The target is a HigA family addiction module antitoxin from Actinomycetes.

Target sequence: MSDFAPIHPEEILATEFLAPLGINPYKLAQATHLDQTRIGQIIKGQRAVTATTALRLSRALGTSEMFWVNLQSRYDTEVAKESEHADLDSITPLVCAADEVAPTVKVSTKVARKPNLLRHK

Starting nanobody, numbered sequentially rather than by an antibody scheme: QVQLVESGGGLVQAGGSLRLSCAASGIDFEAYIMAWYRQDPGKQRALVARISIIGDTDYDDSVKGRFTISRDNAKNTVHLQMNSLKPEDTAVYYCNALDIFRRPQYWGQGTQVTVSS

Computed backbone of the complex, before any changes:
């Protein structure tokens, strides 16, 4: 109940898309042009969502092209942060001049929002 | 940094209409459940309307049939079309964004809606 664990992408697929839209695995396989076995494995978390599968999901479900890739990347990042917390905190950056480079686009999605200046002890 | 900026509030006569807008920045908007809340004077914030990442909507019973929530993922905006406004709809309306990973919610600063009789 108080758990703040990240939700696996296939659970989001099931709870936020398939169930509310009434889409069963057979219908999803048809819409994505993927075989039912692959779709079934993805829904059960037994097969990774590849870039090509992510694109097909995006087209079939009406999301942006990067939605499923970004969702998987966010999940993997959160899991890694939890499991490798101490080691990650011990890393000293080789580049600490983040304020010398003005972000022009979504730079914060690739580089930590707070440079290692705050993490260096 | 996350920003939610509401607009479109104001004074309107009963029976009139207003369209609220909320512009979001600093988030992956399509991965957020968006909502409008309102706070009546002296009360806690209450849900008015919610729209899921796939466009499913949910409304408080007091506004069903009069209010319509919508989202435009290309422009990172959510809207609340308010028709047939009543004096009891007078409140501060807040935009809300909830990450589908159940992270802390984000709130706008609010926009005042006043409905005169």
């Amino acid at each position: 109940m108080s758990d703040f664990a990240p939700i696996h992408p296939e659970e989001i697929l099931a709870t936020e898309f398939l169930a509310p839209l009434g889409i069963n695995p057979y219908k999803l396989a048809q819409a994505t042009h993927l075989d039912q076995t692959r779709i079934g494995q993805i829904i059960k978390g037994q097969r990774a969502v590849t870039a090509t599968t992510a694109l097909r999901l995006s087209r079939a479900l009406g999301t942006s092209e990067m939605f499923w890739v970004n969702l998987q990347s966010r999940y993997d990042t959160e899991v890694a942060k939890e499991s490798e917390h101490a080691d990650l905190d011990s890393i000293t950056p080789l580049v600490c001049a983040a304020d010398e480079v003005a972000p022009t686009v979504k730079v914060s999605t690739k580089v930590a929002r707070k440079p290692n200046l705050l993490r260096h002890k | 940094q996350v920003q939610l900026v509401e607009s479109g509030g104001g004074l309107v006569q009963a029976g009139g209409s207003l369209r609220l807008s909320c512009a979001a920045s600093g988030i992956d908007f399509e991965a957020y459940i968006m909502a409008w809340y309102r706070q009546d004077p002296g009360k806690q914030r209450a849900l008015v309307a919610r729209i899921s990442i796939i466009g499913d909507t949910d409304y408080d019973d007091s506004v069903k049939g009069r209010f319509t929530i919508s989202r435009d993922n290309a422009k990172n905006t959510v809207h609340l079309q308010m028709n047939s406004l009543k004096p009891e709809d007078t409140a501060v309306y807040y935009c809300n964004a909830l990450d589908i990973f159940r992270r802390p919610q984000y709130w706008g600063q609010g926009t005042q809606v006043t409905v005169s009789s």

All structures and binding outcomes here are computed by a model, and none is measured.

The first step changes two neighboring arginines in the binder's CDR3. With R102→L/R103→T, the binder is predicted to bind the target less avidly than the starting design. Two long, positively charged side chains give way to a hydrophobic leucine and a small, polar threonine. Neither design can be placed reliably on the target, so no contact explains the loss. The starting design remains the best design so far.

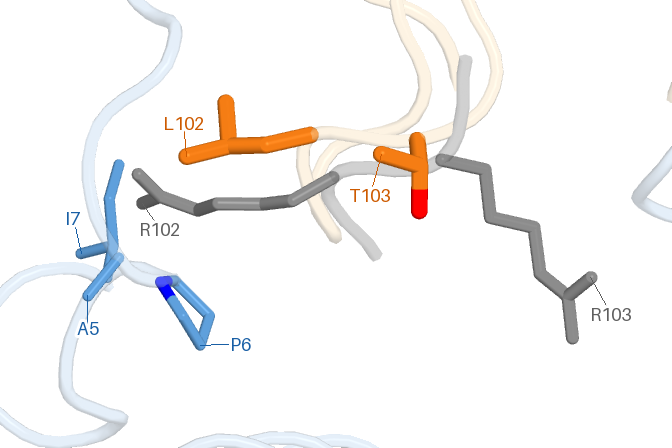
R102→L/R103→T near target A5, P6 and I7, with the old binder laid onto the new pose, old side chains in gray, new ones in orange and target residues in blue. In every panel, a dashed line is a polar contact in that particular model; a bond that most other predictions lack is treated as absent in the text.

Upon I53→G/R102→I, the complex with the target is expected to form less readily. Glycine removes a branched side chain from CDR2 and frees its backbone, while isoleucine removes a charge from CDR3. A looser loop could be costly, but the binding position is uncertain both before and after. Both mutations are dropped.

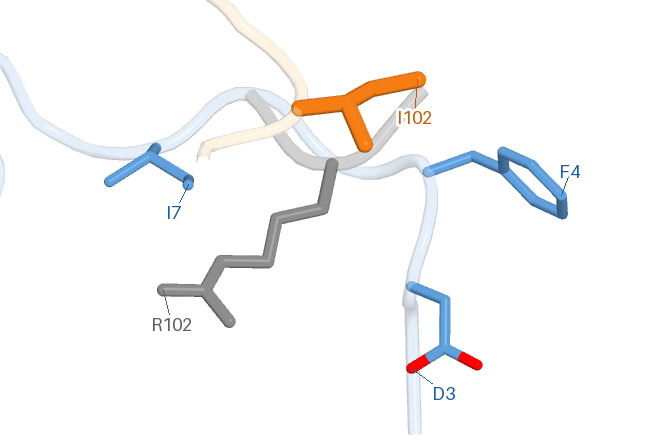
R102→I with target D3, F4 and I7.

If you make D56→F/F101→W in this binder, predicted binding stays about where it is. CDR2 trades an acid for an aromatic ring, and the ring at CDR3 position 101 grows larger. The extra aromatic surface brings no well-defined interface, and the starting design stays.

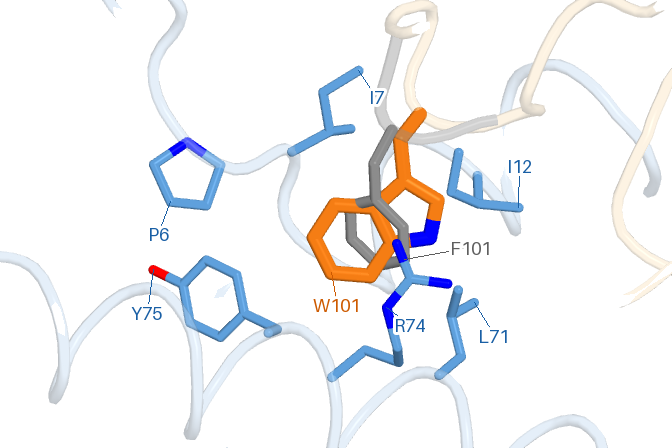
F101→W with target P6, I7, I12, L71, R74 and Y75.

Relative to the best design so far, D28→Y/I54→H makes the modelled interaction weaker. Tyrosine replaces an acid in CDR1, and a polar ring replaces an aliphatic side chain in CDR2. With no trustworthy pose for either design, the loss cannot be traced to a contact, and the pair is set aside.

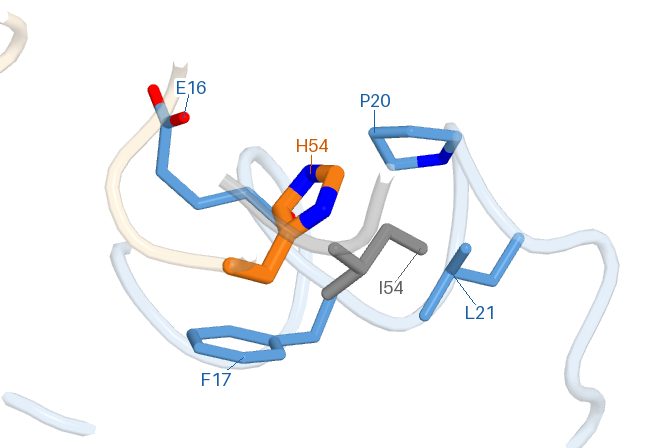
I54→H with target E16, F17, P20 and L21.

The next step evaluates D99→W/R103→Y. This binder is predicted to bind more weakly than the best design so far. Two oppositely charged CDR3 residues become bulky aromatics, altering both the shape and the polarity of the loop. How either version meets the target is unresolved, and neither mutation is kept.

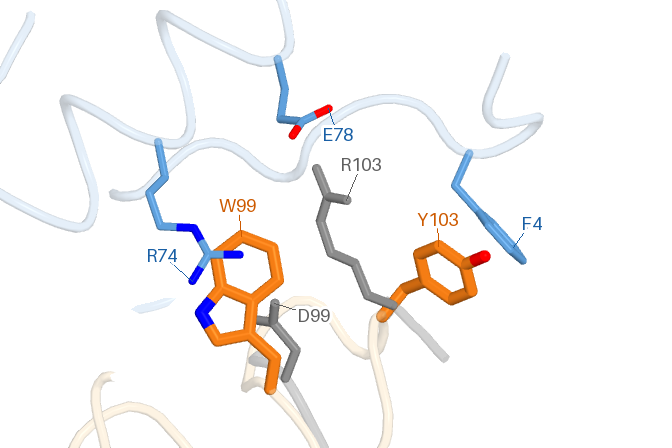
D99→W/R103→Y with target F4, R74 and E78.

Computed binding strength for the I53→Y/I54→E variant seems lower than for the best design so far. Adjacent CDR2 isoleucines become a large aromatic and an acid. The loop may prefer aliphatic side chains here, though neither pose is firm enough to show why. The isoleucines stay.

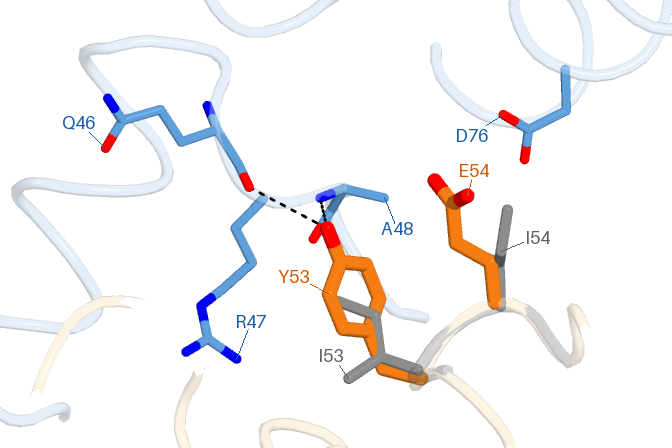
I53→Y/I54→E near target Q46, R47, A48 and D76, with the old binder laid onto the new pose.

With R102→F/R103→K, the binder is expected to bind the target much as before. CDR3 gains a ring at position 102 and keeps a positive charge at 103. The binder still has no settled place on the target, so there are no contacts to compare, and the starting design carries on.

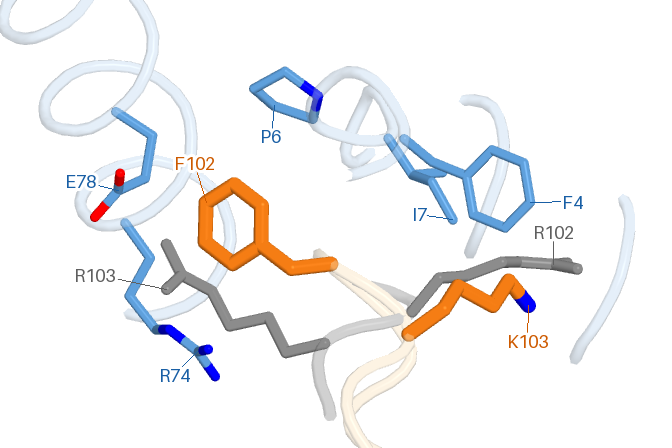
R102→F/R103→K with target F4, P6, I7, R74 and E78.

Upon I54→N/F101→A, the complex is predicted to form less readily. Both mutations remove hydrophobic surface, one from CDR2 and one from CDR3. That may leave less to bury against the target, an inference from chemistry alone since both poses are doubtful. The pair is discarded.

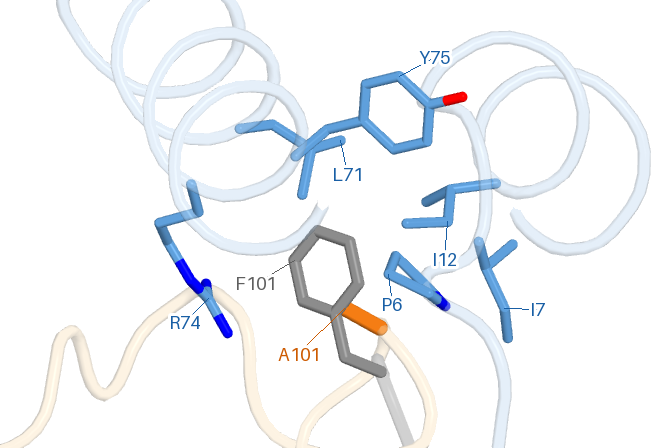
F101→A with target P6, I7, I12, L71, R74 and Y75.

If you make D99→V/R102→G, modelled binding to the target goes down. CDR3 loses two charges and probably gains flexibility. Both variants that replace binder D99 have fared worse, but each carries a second mutation and neither has a dependable pose, so the cause is open. The starting design is retained.

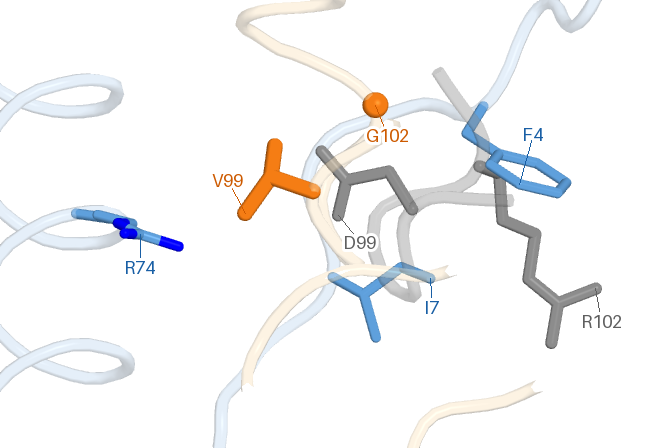
D99→V/R102→G with target F4, I7 and R74.

Relative to the best design so far, I54→V/P104→N makes the predicted interaction neither clearly stronger nor weaker. Valine shortens the CDR2 side chain by one carbon, and asparagine lifts proline's restraint on the CDR3 backbone. The binder's placement remains uncertain, and the pair is not adopted.

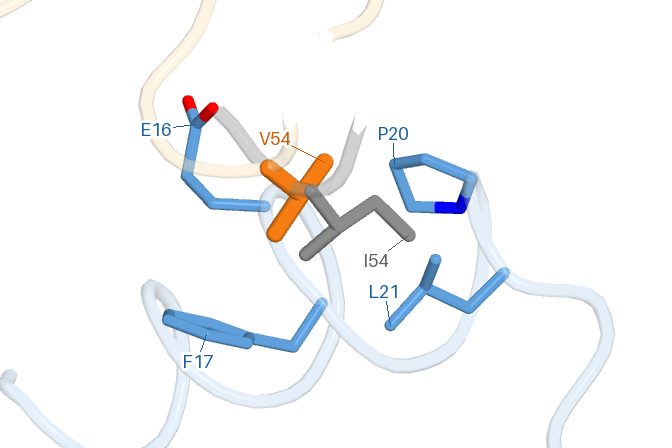
I54→V with target E16, F17, P20 and L21.

The next step evaluates F101→L/R102→L. This binder is predicted to bind far more strongly than the best design so far. Where the old CDR3 has no contacts that can be trusted, the new one takes a defined position. Binder L101 nestles against target I12, L71, R74 and Y75, and its backbone hydrogen-bonds to the backbone of target I7. Binder L102 rests on target P6 and E78.

Leucine plausibly fits this largely nonpolar patch better than a rigid ring does, while filling more of it than alanine can. Even charged residues such as target R74 and E78 offer hydrocarbon stems to pack against. Neither mutation earns the credit alone, and R102→L is also part of the unfavorable first step. Both leucines are carried forward.

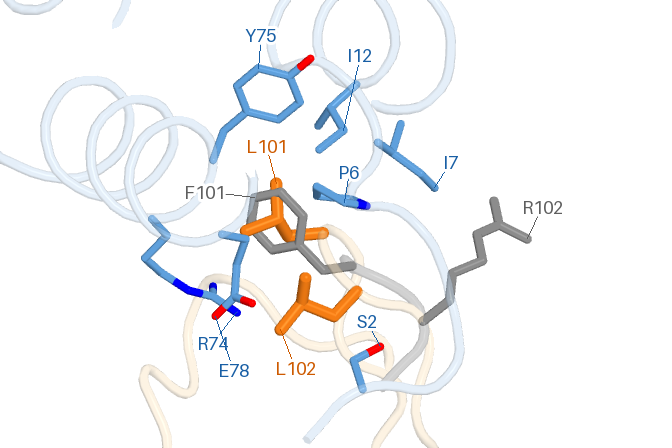
F101→L/R102→L with target S2, P6, I7, I12, R74, Y75 and E78.

Predicted binding strength for the A31→V/D56→S variant seems lower than for the best design so far, which now has the two leucines. In CDR1, A31 only grazes target F67 and R74, whereas V31 packs against F67. In CDR2, D56 brushes target P20, and S56 has no lasting contact. The added packing does not yield a net gain, and these contacts do not clearly explain the loss. Neither mutation is kept.

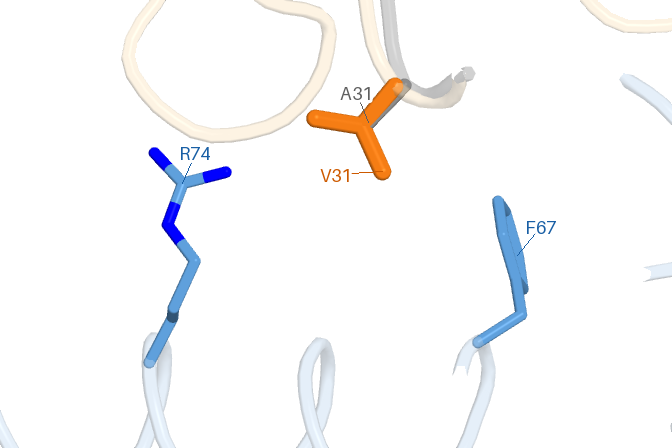
A31→V with target F67 and R74.

With D28→F/I53→R, the binder is predicted to bind the target far less avidly. Beforehand, binder D28 makes glancing contact with target N70, and binder I53 lies against target E16 and F17. Afterward, the binder can no longer be placed reliably. Arginine might look like a partner for E16, but burying its charge beside F17 could be expensive. The new CDR1 ring may also be responsible, and both mutations are dropped.

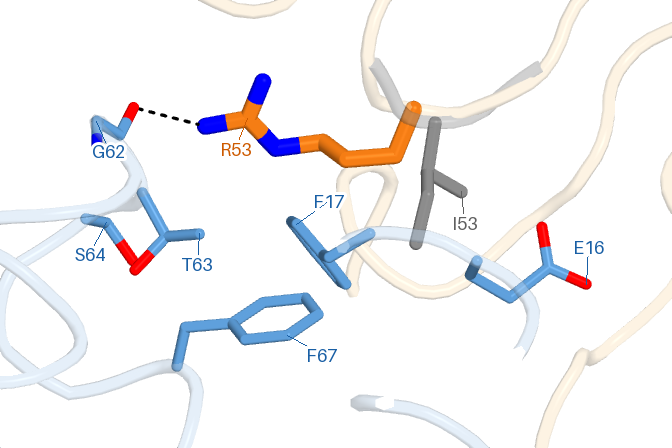
I53→R with target E16, F17, G62, T63, S64 and F67.

Upon I53→L/I100→V, the complex is expected to form more readily. Binder I53 contacts target E16 and F17, while L53 contacts two aromatic rings, target F17 and F67. Leucine branches farther from the backbone than isoleucine, which may let it settle into these more hydrophobic surroundings. In CDR3, V100 keeps the packing that I100 has with target I12, using one carbon fewer. The contacts change more at position 53, but the two effects are not separated. Both mutations join the best design so far.

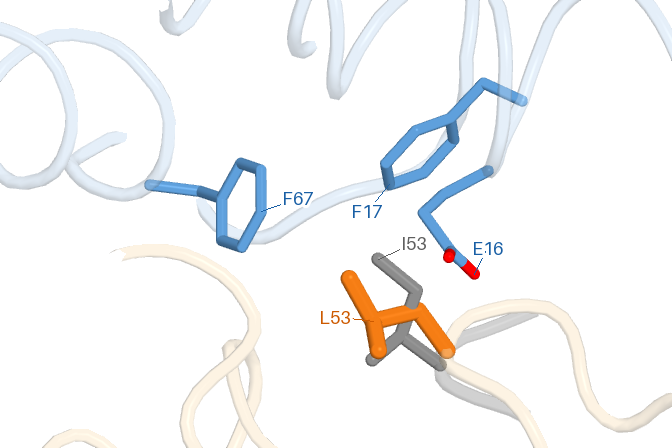
I53→L with target E16, F17 and F67.

If you make I33→T/L101→I in this binder, predicted binding goes down. CDR1 position 33 only skims target E16 with either residue. Binder I101 keeps the backbone hydrogen bond to target I7 and the packing with L71 and R74, and picks up P6, but it loses leucine's contacts with I12 and Y75. Branching next to the backbone may keep it from filling the site, although the threonine could contribute too. The binder keeps I33 and L101.

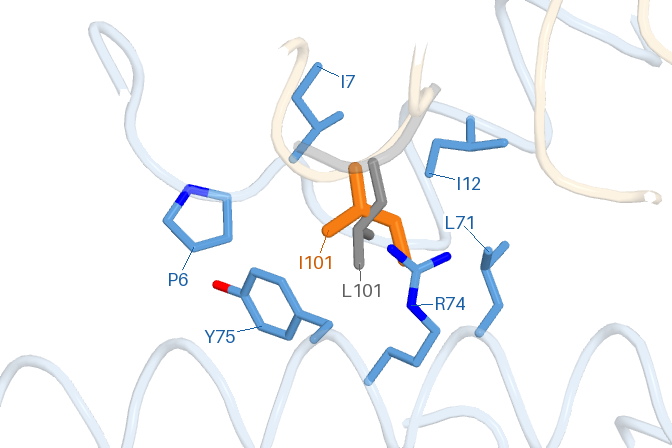
L101→I with target P6, I7, I12, L71, R74 and Y75.

Relative to the best design so far, I54→V/D56→K leaves the modelled interaction about as strong. Binder I54 covers target F17, P20 and L21, while the shorter V54 reaches only F17 and L21. Meanwhile binder K56 leans on target P20 and hydrogen-bonds to its backbone, where D56 hardly makes contact. The changes may offset each other, or an exposed hydrogen bond may simply add little in competition with water. The pair is not carried forward.

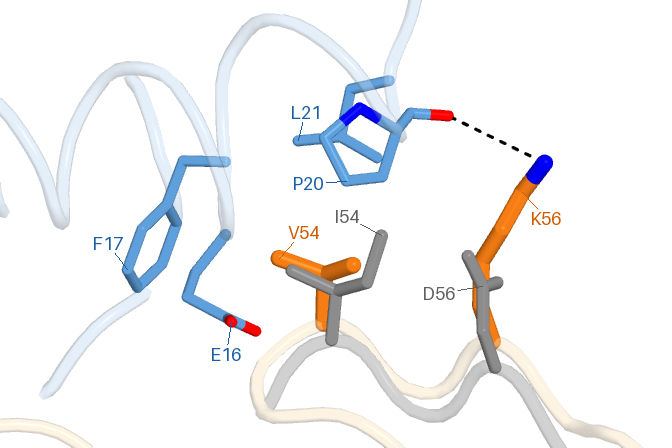
I54→V/D56→K with target E16, F17, P20 and L21.

The next step evaluates I54→V/P104→R. This binder is predicted to bind more strongly than the best design so far. Binder V54 again holds target F17 and L21 and gives up P20. In CDR3, P104 has only a faint contact with target F4, whereas R104 forms a salt bridge with target D3. The pose also shifts, and binder V100 gains packing against target E16.

Since I54→V makes little difference in its two other pairings, a long, positive side chain reaching the target's aspartate is a plausible source of the gain. Neither mutation is tried alone, however, and the shift may matter as well. Both are kept.

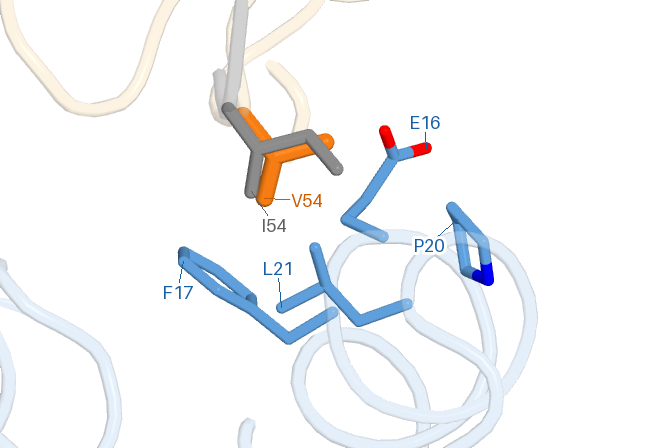
I54→V near target E16, F17, P20 and L21, with the old binder laid onto the new pose.

Computed binding strength for the D28→M/D56→Y variant seems level with the best design so far. Binder D28 scarcely reaches target N70, while M28 spreads over target F67, N70, L71 and R74. Binder Y56 loses the light touch that D56 has on target P20 and finds no stable replacement, and the pose shifts. The contacts do not explain why methionine's broader packing brings no net gain. Neither mutation is adopted.

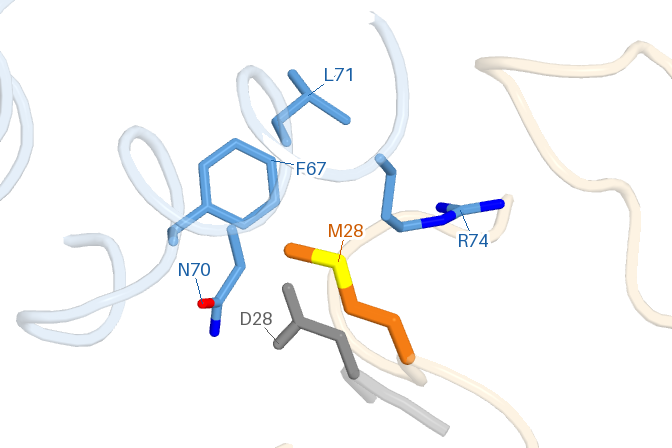
D28→M with target F67, N70, L71 and R74.

The best design overall carries I53→L/I54→V/I100→V/F101→L/R102→L/P104→R. It is predicted to bind far more strongly than the starting design, and its interface is modelled with confidence.

Final sequence: QVQLVESGGGLVQAGGSLRLSCAASGIDFEAYIMAWYRQDPGKQRALVARISLVGDTDYDDSVKGRFTISRDNAKNTVHLQMNSLKPEDTAVYYCNALDVLLRRQYWGQGTQVTVSS

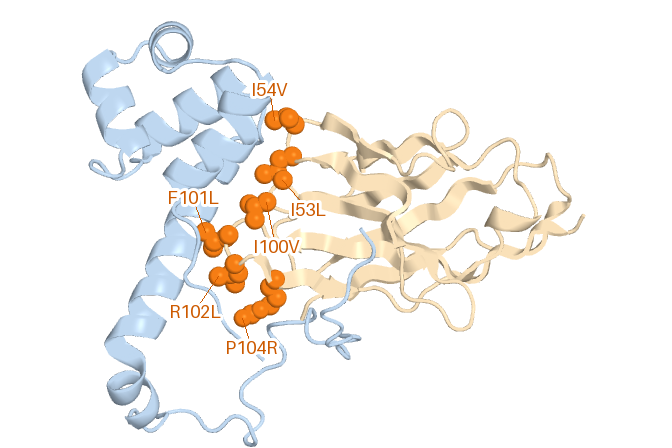
The whole final complex, with the target in pale blue, the binder in pale orange and the side chains that differ from the start as orange spheres.

Against this target, the predictions favor a CDR3 with an aliphatic center and charged flanks. Binder L101 is central, packing against target P6, I12, L71, R74 and Y75 while pairing backbone to backbone with I7. Beside it, binder V100 meets target I12 and E16, and binder L102 meets target P6 and E78. On the flanks, an acid at binder D99 forms a salt bridge with target R74, a base at binder R104 forms one with target D3, and binder R103 lies along target I7.

In CDR2, the predictions favor modest hydrophobic side chains, with binder L53 on target F17 and binder V54 on target F17 and L21. In CDR1, the unchanged E30 hydrogen-bonds to the side chain and backbone of target S64 and packs against S64 and F67.

What to avoid is less certain, because every mutation is tried with a partner. The predictions disfavor variants with glycine, tyrosine or arginine at binder position 53, histidine, glutamate or asparagine at 54, a hydrophobic replacement for D99, or alanine or isoleucine at 101. Variants with extra contacts from positions 28 and 56 show no predicted gain. The favored binder instead has well-fitting leucines and valines over the target's nonpolar patch, with complementary charges on either side.